Nanobody design against a Chryseobacterium PKD domain

A glutamate on a beta strand, flanked by hydrophobic side chains and a lysine, marks the site studied here on a PKD domain-containing protein from Chryseobacterium sp. FH1.

Target sequence: MKTYTAVLPFLVLFLYGQKPISKFTGNYCSSESSNVFGFVNESTNDPTNYFWEFVGGLSATSTIENPVVTYPSSRTYVAKLIVGNANGSSTSTRTIKIASSASPRFF

Starting nanobody: QVQLVESGGGLVQPGRSLRLSCAASGYIDSDSVMAWYRQAPGKQRELVASIYDDGSTSYADSVKGRFTISRDNGKNTVYLQMNSLKPEDTAVYYCNVILTNYWGQGTQVTVSS

All structures, and all verdicts on whether a mutation strengthens, weakens or maintains binding, are computed rather than measured.

The glutamate, target E53, initially takes hydrogen bonds from binder S50, Y52 and S58 in CDR2. CDR3 lies against target F51 and I82, while CDR1 reaches target K19. Each step mutates the baseline, meaning the best binder so far.

1. Y52N/I98V shrinks two binder side chains. Y52 bonds to target E53 and rests against K80, I82 and T91, while binder I98 touches target F51 and I82. The pair ranks far worse, and no reliable complex emerges. Lost hydrophobic surface is a plausible cause, though neither mutation is isolated.

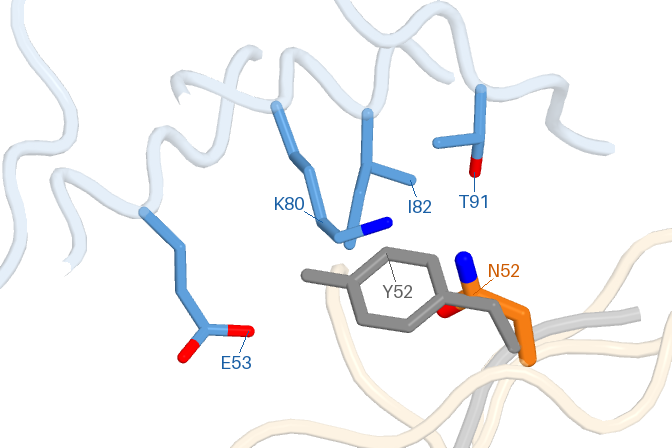
Y52N on the baseline pose, with the old side chain gray, the new one orange and target E53, K80, I82 and T91 blue. Throughout, dashed lines are the polar contacts of just the one model drawn; the text follows the consensus of the predictions, so the two can differ.

2. S32Q/S58D replaces a serine that grazes target S89 and another that bonds to target E53. This is expected to reduce affinity sharply. The binder cannot be placed with confidence, perhaps because its new aspartate repels the glutamate.

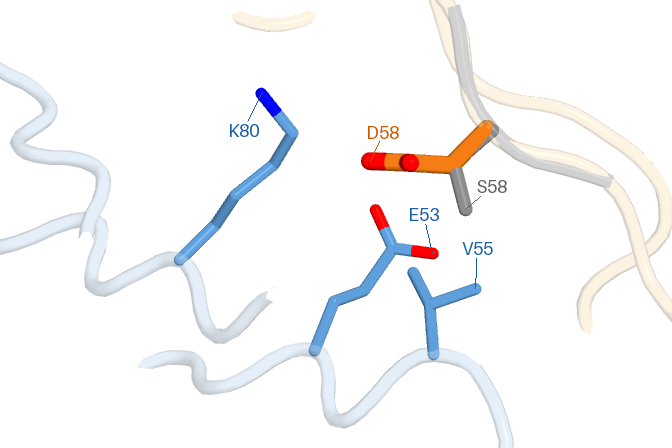
S58D on the baseline pose, beside target E53, V55 and K80.

3. D29A/D31F/L99T changes both aspartates that form salt bridges with target K19, plus the leucine that contacts target N49, Y50, F51, I82 and V83. The combination is predicted to be very damaging and yields no dependable pose. Threonine may be too short and polar for that patch, and the lost charges could contribute.

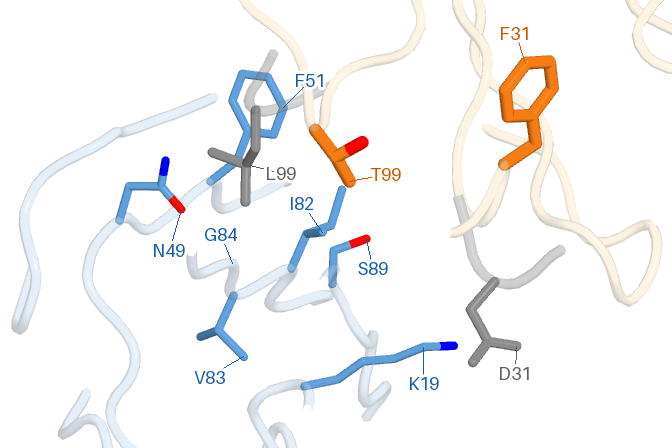
L99T and D31F overlaid near target K19, F51 and I82.

4. In V33K/S56N/L99K, the outgoing valine touches target I82, the serine bonds to target K80, and the leucine covers the patch around target F51. By the score, the variant is far inferior. Its placement is uncertain, but bringing two charged lysines against nonpolar surface is probably costly.

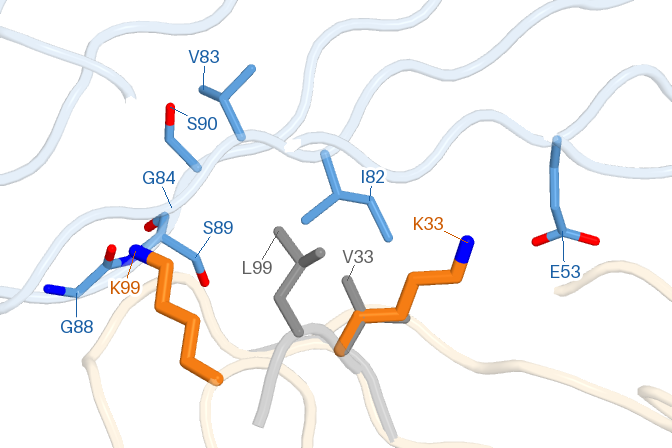
L99K and V33K overlaid near target E53, I82 and V83.

5. D29S/S50K/Y52W alters one partner of target K19 and two hydrogen-bond donors to target E53. It is expected to hurt greatly, and no clear binding mode appears. Although lysine complements glutamate in charge, lysine and tryptophan together may crowd this space.

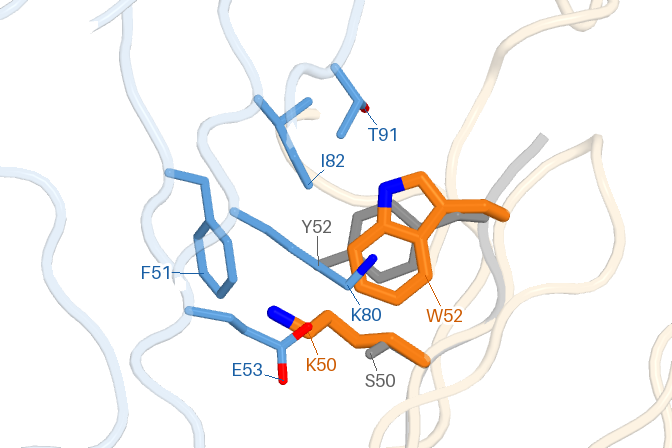
Y52W and S50K on the baseline pose, with target F51, E53 and K80.

6. D29S/V33P/I98Y replaces that same aspartate, the valine on target I82 and the isoleucine on target F51 and I82. The design ranks worse. Binder Y98 keeps the packing and adds a bond to target E53, and binder D53 gains bonds to target T91. However, binder S29 has no steady partner, P33 only skims the surface, and the contacts of binder L47 with target F51 and binder S56 with target K80 disappear. These losses may outweigh the gains.

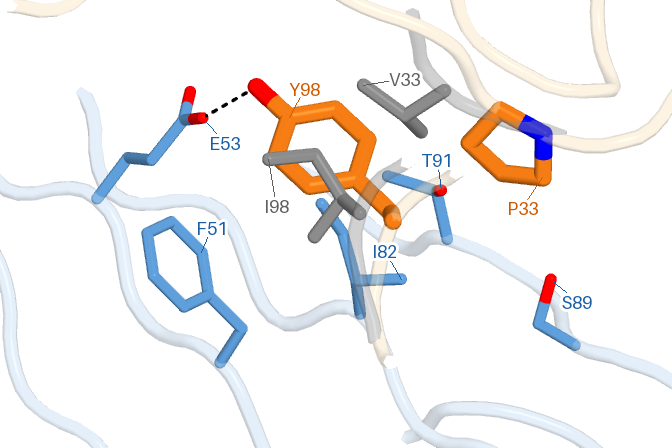
I98Y and V33P with target F51, E53, I82 and T91.

7. D29N/Y52V/L99W changes residues that meet target K19, E53 and the F51 patch, respectively. A large drop in affinity is expected. With no trustworthy pose, chemistry offers only suggestions: valine cannot supply tyrosine's hydroxyl, and tryptophan may overfill the leucine's place.

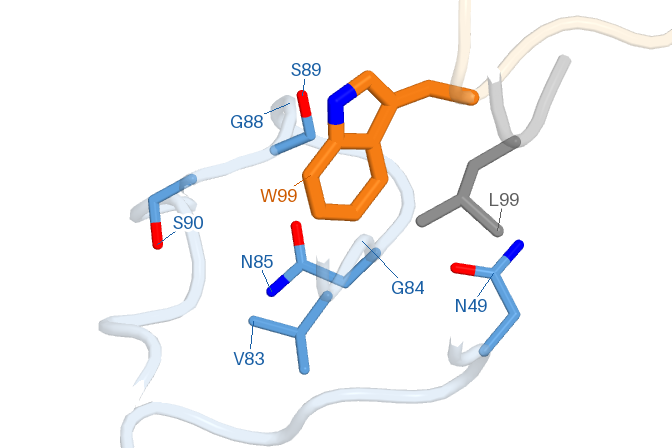
L99W overlaid near target N49, V83 and G84.

8. D29S/S58T exchanges an aspartate paired with target K19 and a serine bonded to target E53. The pair is predicted to be advantageous and becomes the baseline. Binder S29 makes no lasting contact, while T58 keeps the hydrogen bond and also packs against target E53, V55 and K80. Threonine's extra methyl group likely adds contact without sacrificing the hydroxyl, although the mutations are not tested separately.

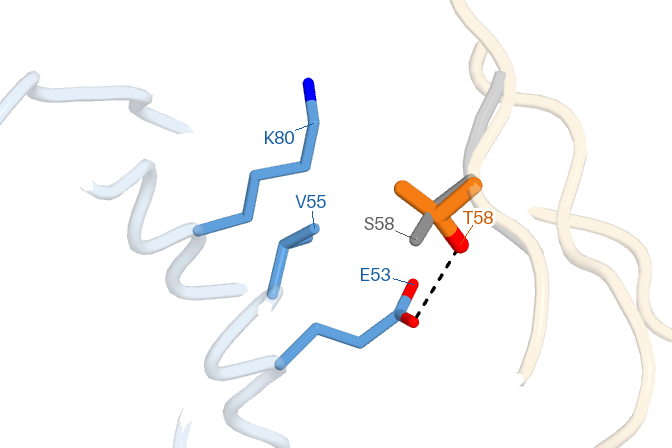
S58T with target E53, V55 and K80.

9. D31T/Y52Q replaces the remaining salt-bridge partner of target K19 and the tyrosine lying among target E53, K80, I82 and T91. It ranks far below the new baseline, without a credible complex. Glutamine can form hydrogen bonds but, like asparagine in step 1, presumably cannot reproduce the ring's broad packing.

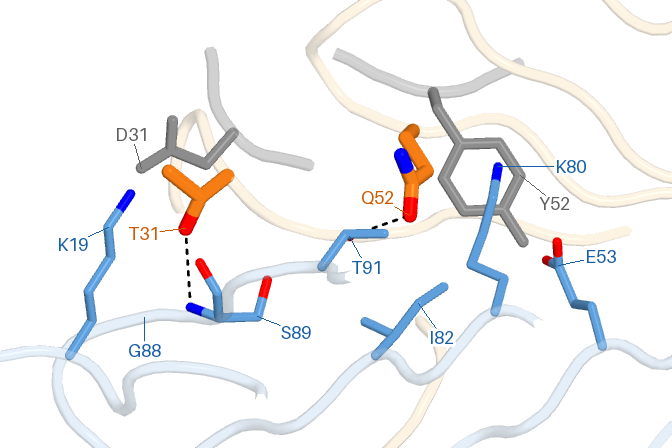
Y52Q and D31T with target K19, E53, K80 and I82.

10. S32T/S50K/I98V changes a light contact with target S89, a bond to E53, and packing on F51 and I82. The result is inferior by the score, and the pose shifts. Binder K50 forms a salt bridge with target E53, while binder T32 and the V98 backbone bond to target S89. Yet V98 leaves target F51, and binder L47 and T58 lose target E53. The new polar contacts seem not to repay the disturbed fit.

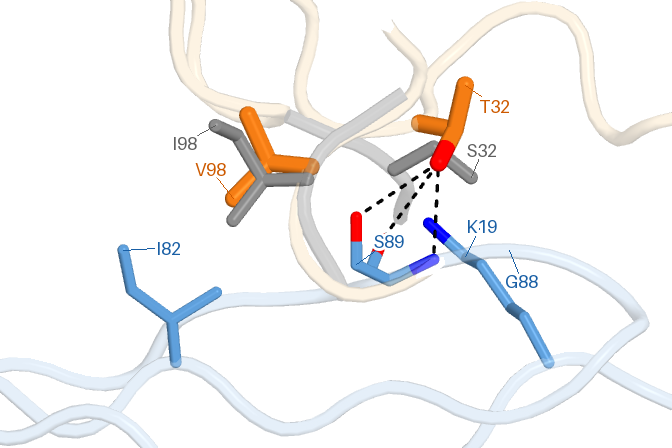
I98V and S32T near target K19, I82 and S89, with the old binder laid onto the new pose.

11. S32T/V33P/I98Y revisits the serine near target S89 and two hydrophobic residues touching target I82. Together these are predicted to be severely damaging, leaving no settled pose. Each mutation appears in a well-placed complex in step 6 or 10, so the contacts do not explain the size of this drop.

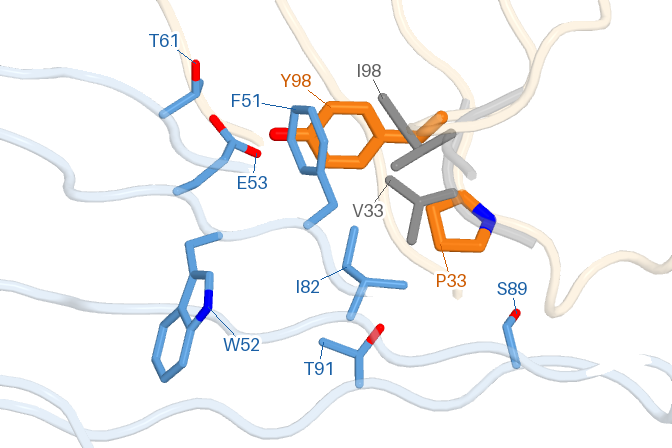
I98Y and V33P on the baseline pose, near target F51, E53 and I82.

12. D31L/I98V/L99Q changes the aspartate at target K19 and both CDR3 residues covering target F51 and I82. Affinity is expected to fall steeply. No convincing arrangement is found, possibly because a shorter valine and a polar glutamine cover the hydrophobic patch poorly.

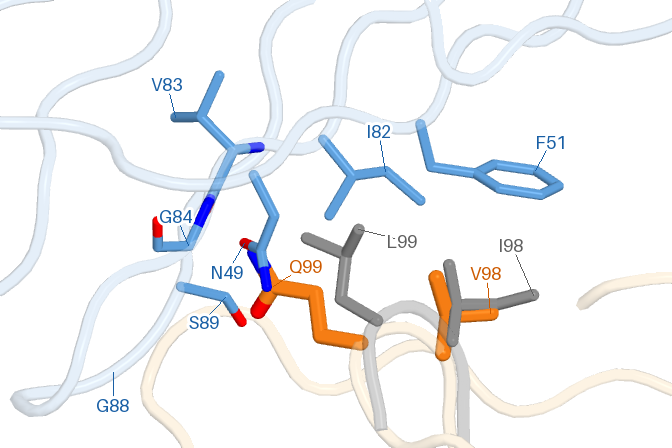
L99Q and I98V overlaid near target N49, F51, I82 and V83.

13. S29D/D31N/V33S replaces a serine with no stable contact, the aspartate paired with target K19 and the valine on target I82. This is expected to enhance affinity, and all three mutations are carried forward. Binder D29 and N31 have no steady partners, S33 only brushes target I82 and T91, and binder I98 loses target I82. Meanwhile, binder D53 gains bonds to target S89 and T91 and packs against S90. A smaller residue at binder position 33 may let CDR2 settle onto that strand, but no single mutation can take the credit.

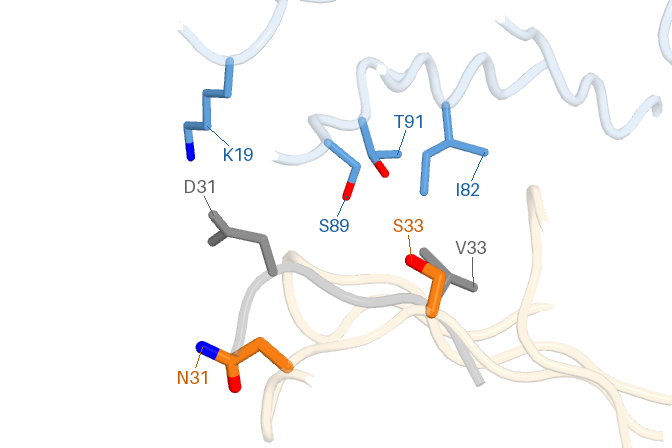
V33S and D31N with target K19, I82, S89 and T91.

14. D53W/D54N/L99N alters that newly engaged aspartate, its neighbor resting on target T91, and the leucine on the F51 patch, whose backbone now bonds to target N49. The variant ranks far worse and has no reliable pose. Tryptophan probably cannot replace the carboxylate's bonds, nor asparagine the leucine's nonpolar surface.

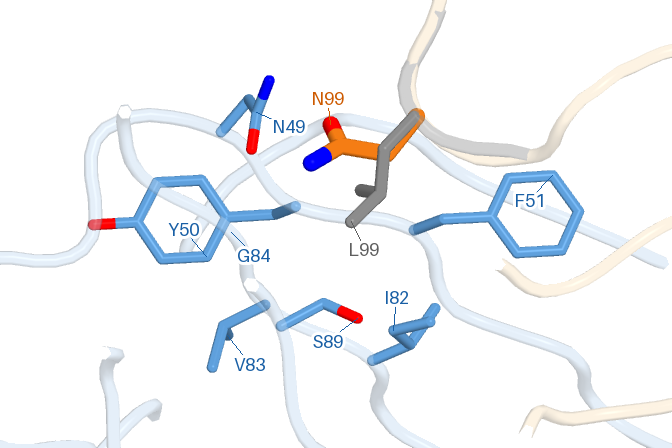
L99N overlaid near target N49, Y50, F51 and I82.

15. D53A/I98P changes the aspartate bonded to target S89 and T91 and the isoleucine against target F51. The pair is expected to hurt badly, with the binding geometry unresolved. Alanine's side chain accepts no hydrogen bonds, and proline may distort CDR3.

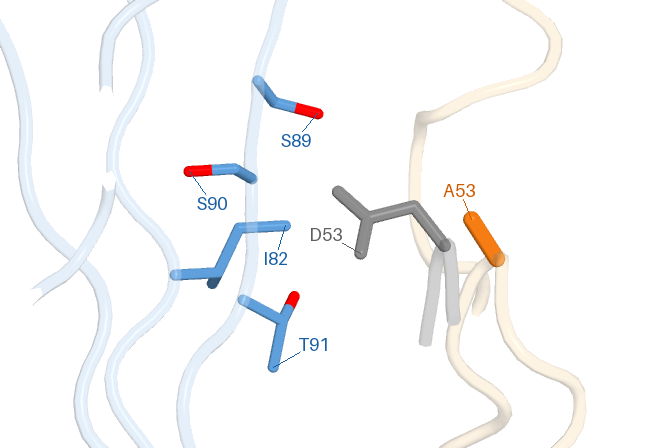
D53A on the baseline pose, beside target S89, S90 and T91.

16. D53G/D54S/T58S shortens the two aspartates along target S89 to T91 and the threonine touching target E53, V55 and K80. By the score it is greatly inferior, and no confident complex forms. It plausibly gives up the contacts gained in both steps 8 and 13.

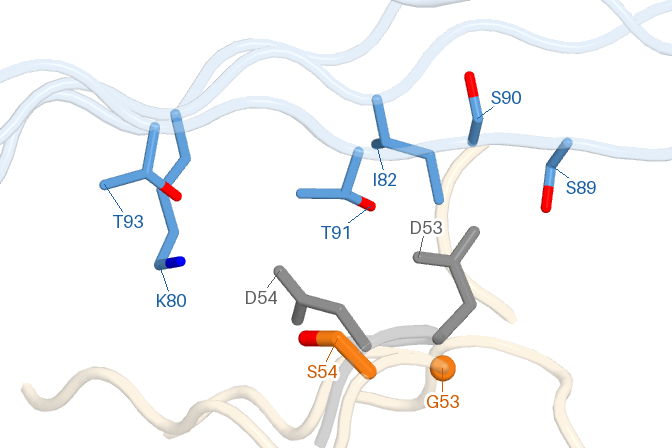
D53G and D54S overlaid near target S89, S90 and T91.

The best design is the baseline from step 13, which ranks far better than the start and has a confidently predicted interface. It carries D31N/V33S/S58T, with position 29 back at aspartate.

Final nanobody: QVQLVESGGGLVQPGRSLRLSCAASGYIDSNSSMAWYRQAPGKQRELVASIYDDGSTTYADSVKGRFTISRDNGKNTVYLQMNSLKPEDTAVYYCNVILTNYWGQGTQVTVSS

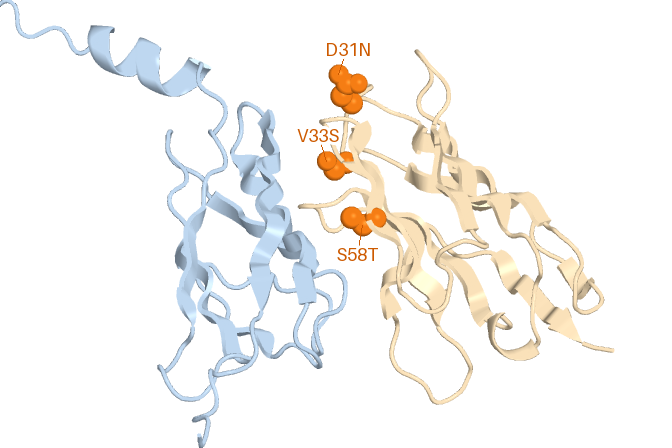
The final complex, with the target pale blue, the binder pale orange and side chains that differ from the start as orange spheres.

The predictions favor a binder that surrounds target E53 with neutral hydroxyl groups: a small serine at 50, a tyrosine at 52 that also provides a ring for packing, and a threonine at 58. Binder L47 packs alongside, and binder S56 bonds to target K80. The hydrophobic patch around target F51 and I82 suits aliphatic side chains, here binder I98 and L99. Target S89 and T91 suit a hydrogen-bond acceptor such as binder D53, accompanied in the best design by a small serine at 33.

Salt bridges to target K19 appear dispensable. The predictions argue against charged residues at binder positions 50 and 58, replacing Y52, I98 or L99, and removing the carboxylate of D53. Because every step combines mutations, these preferences remain inferences from recurring patterns.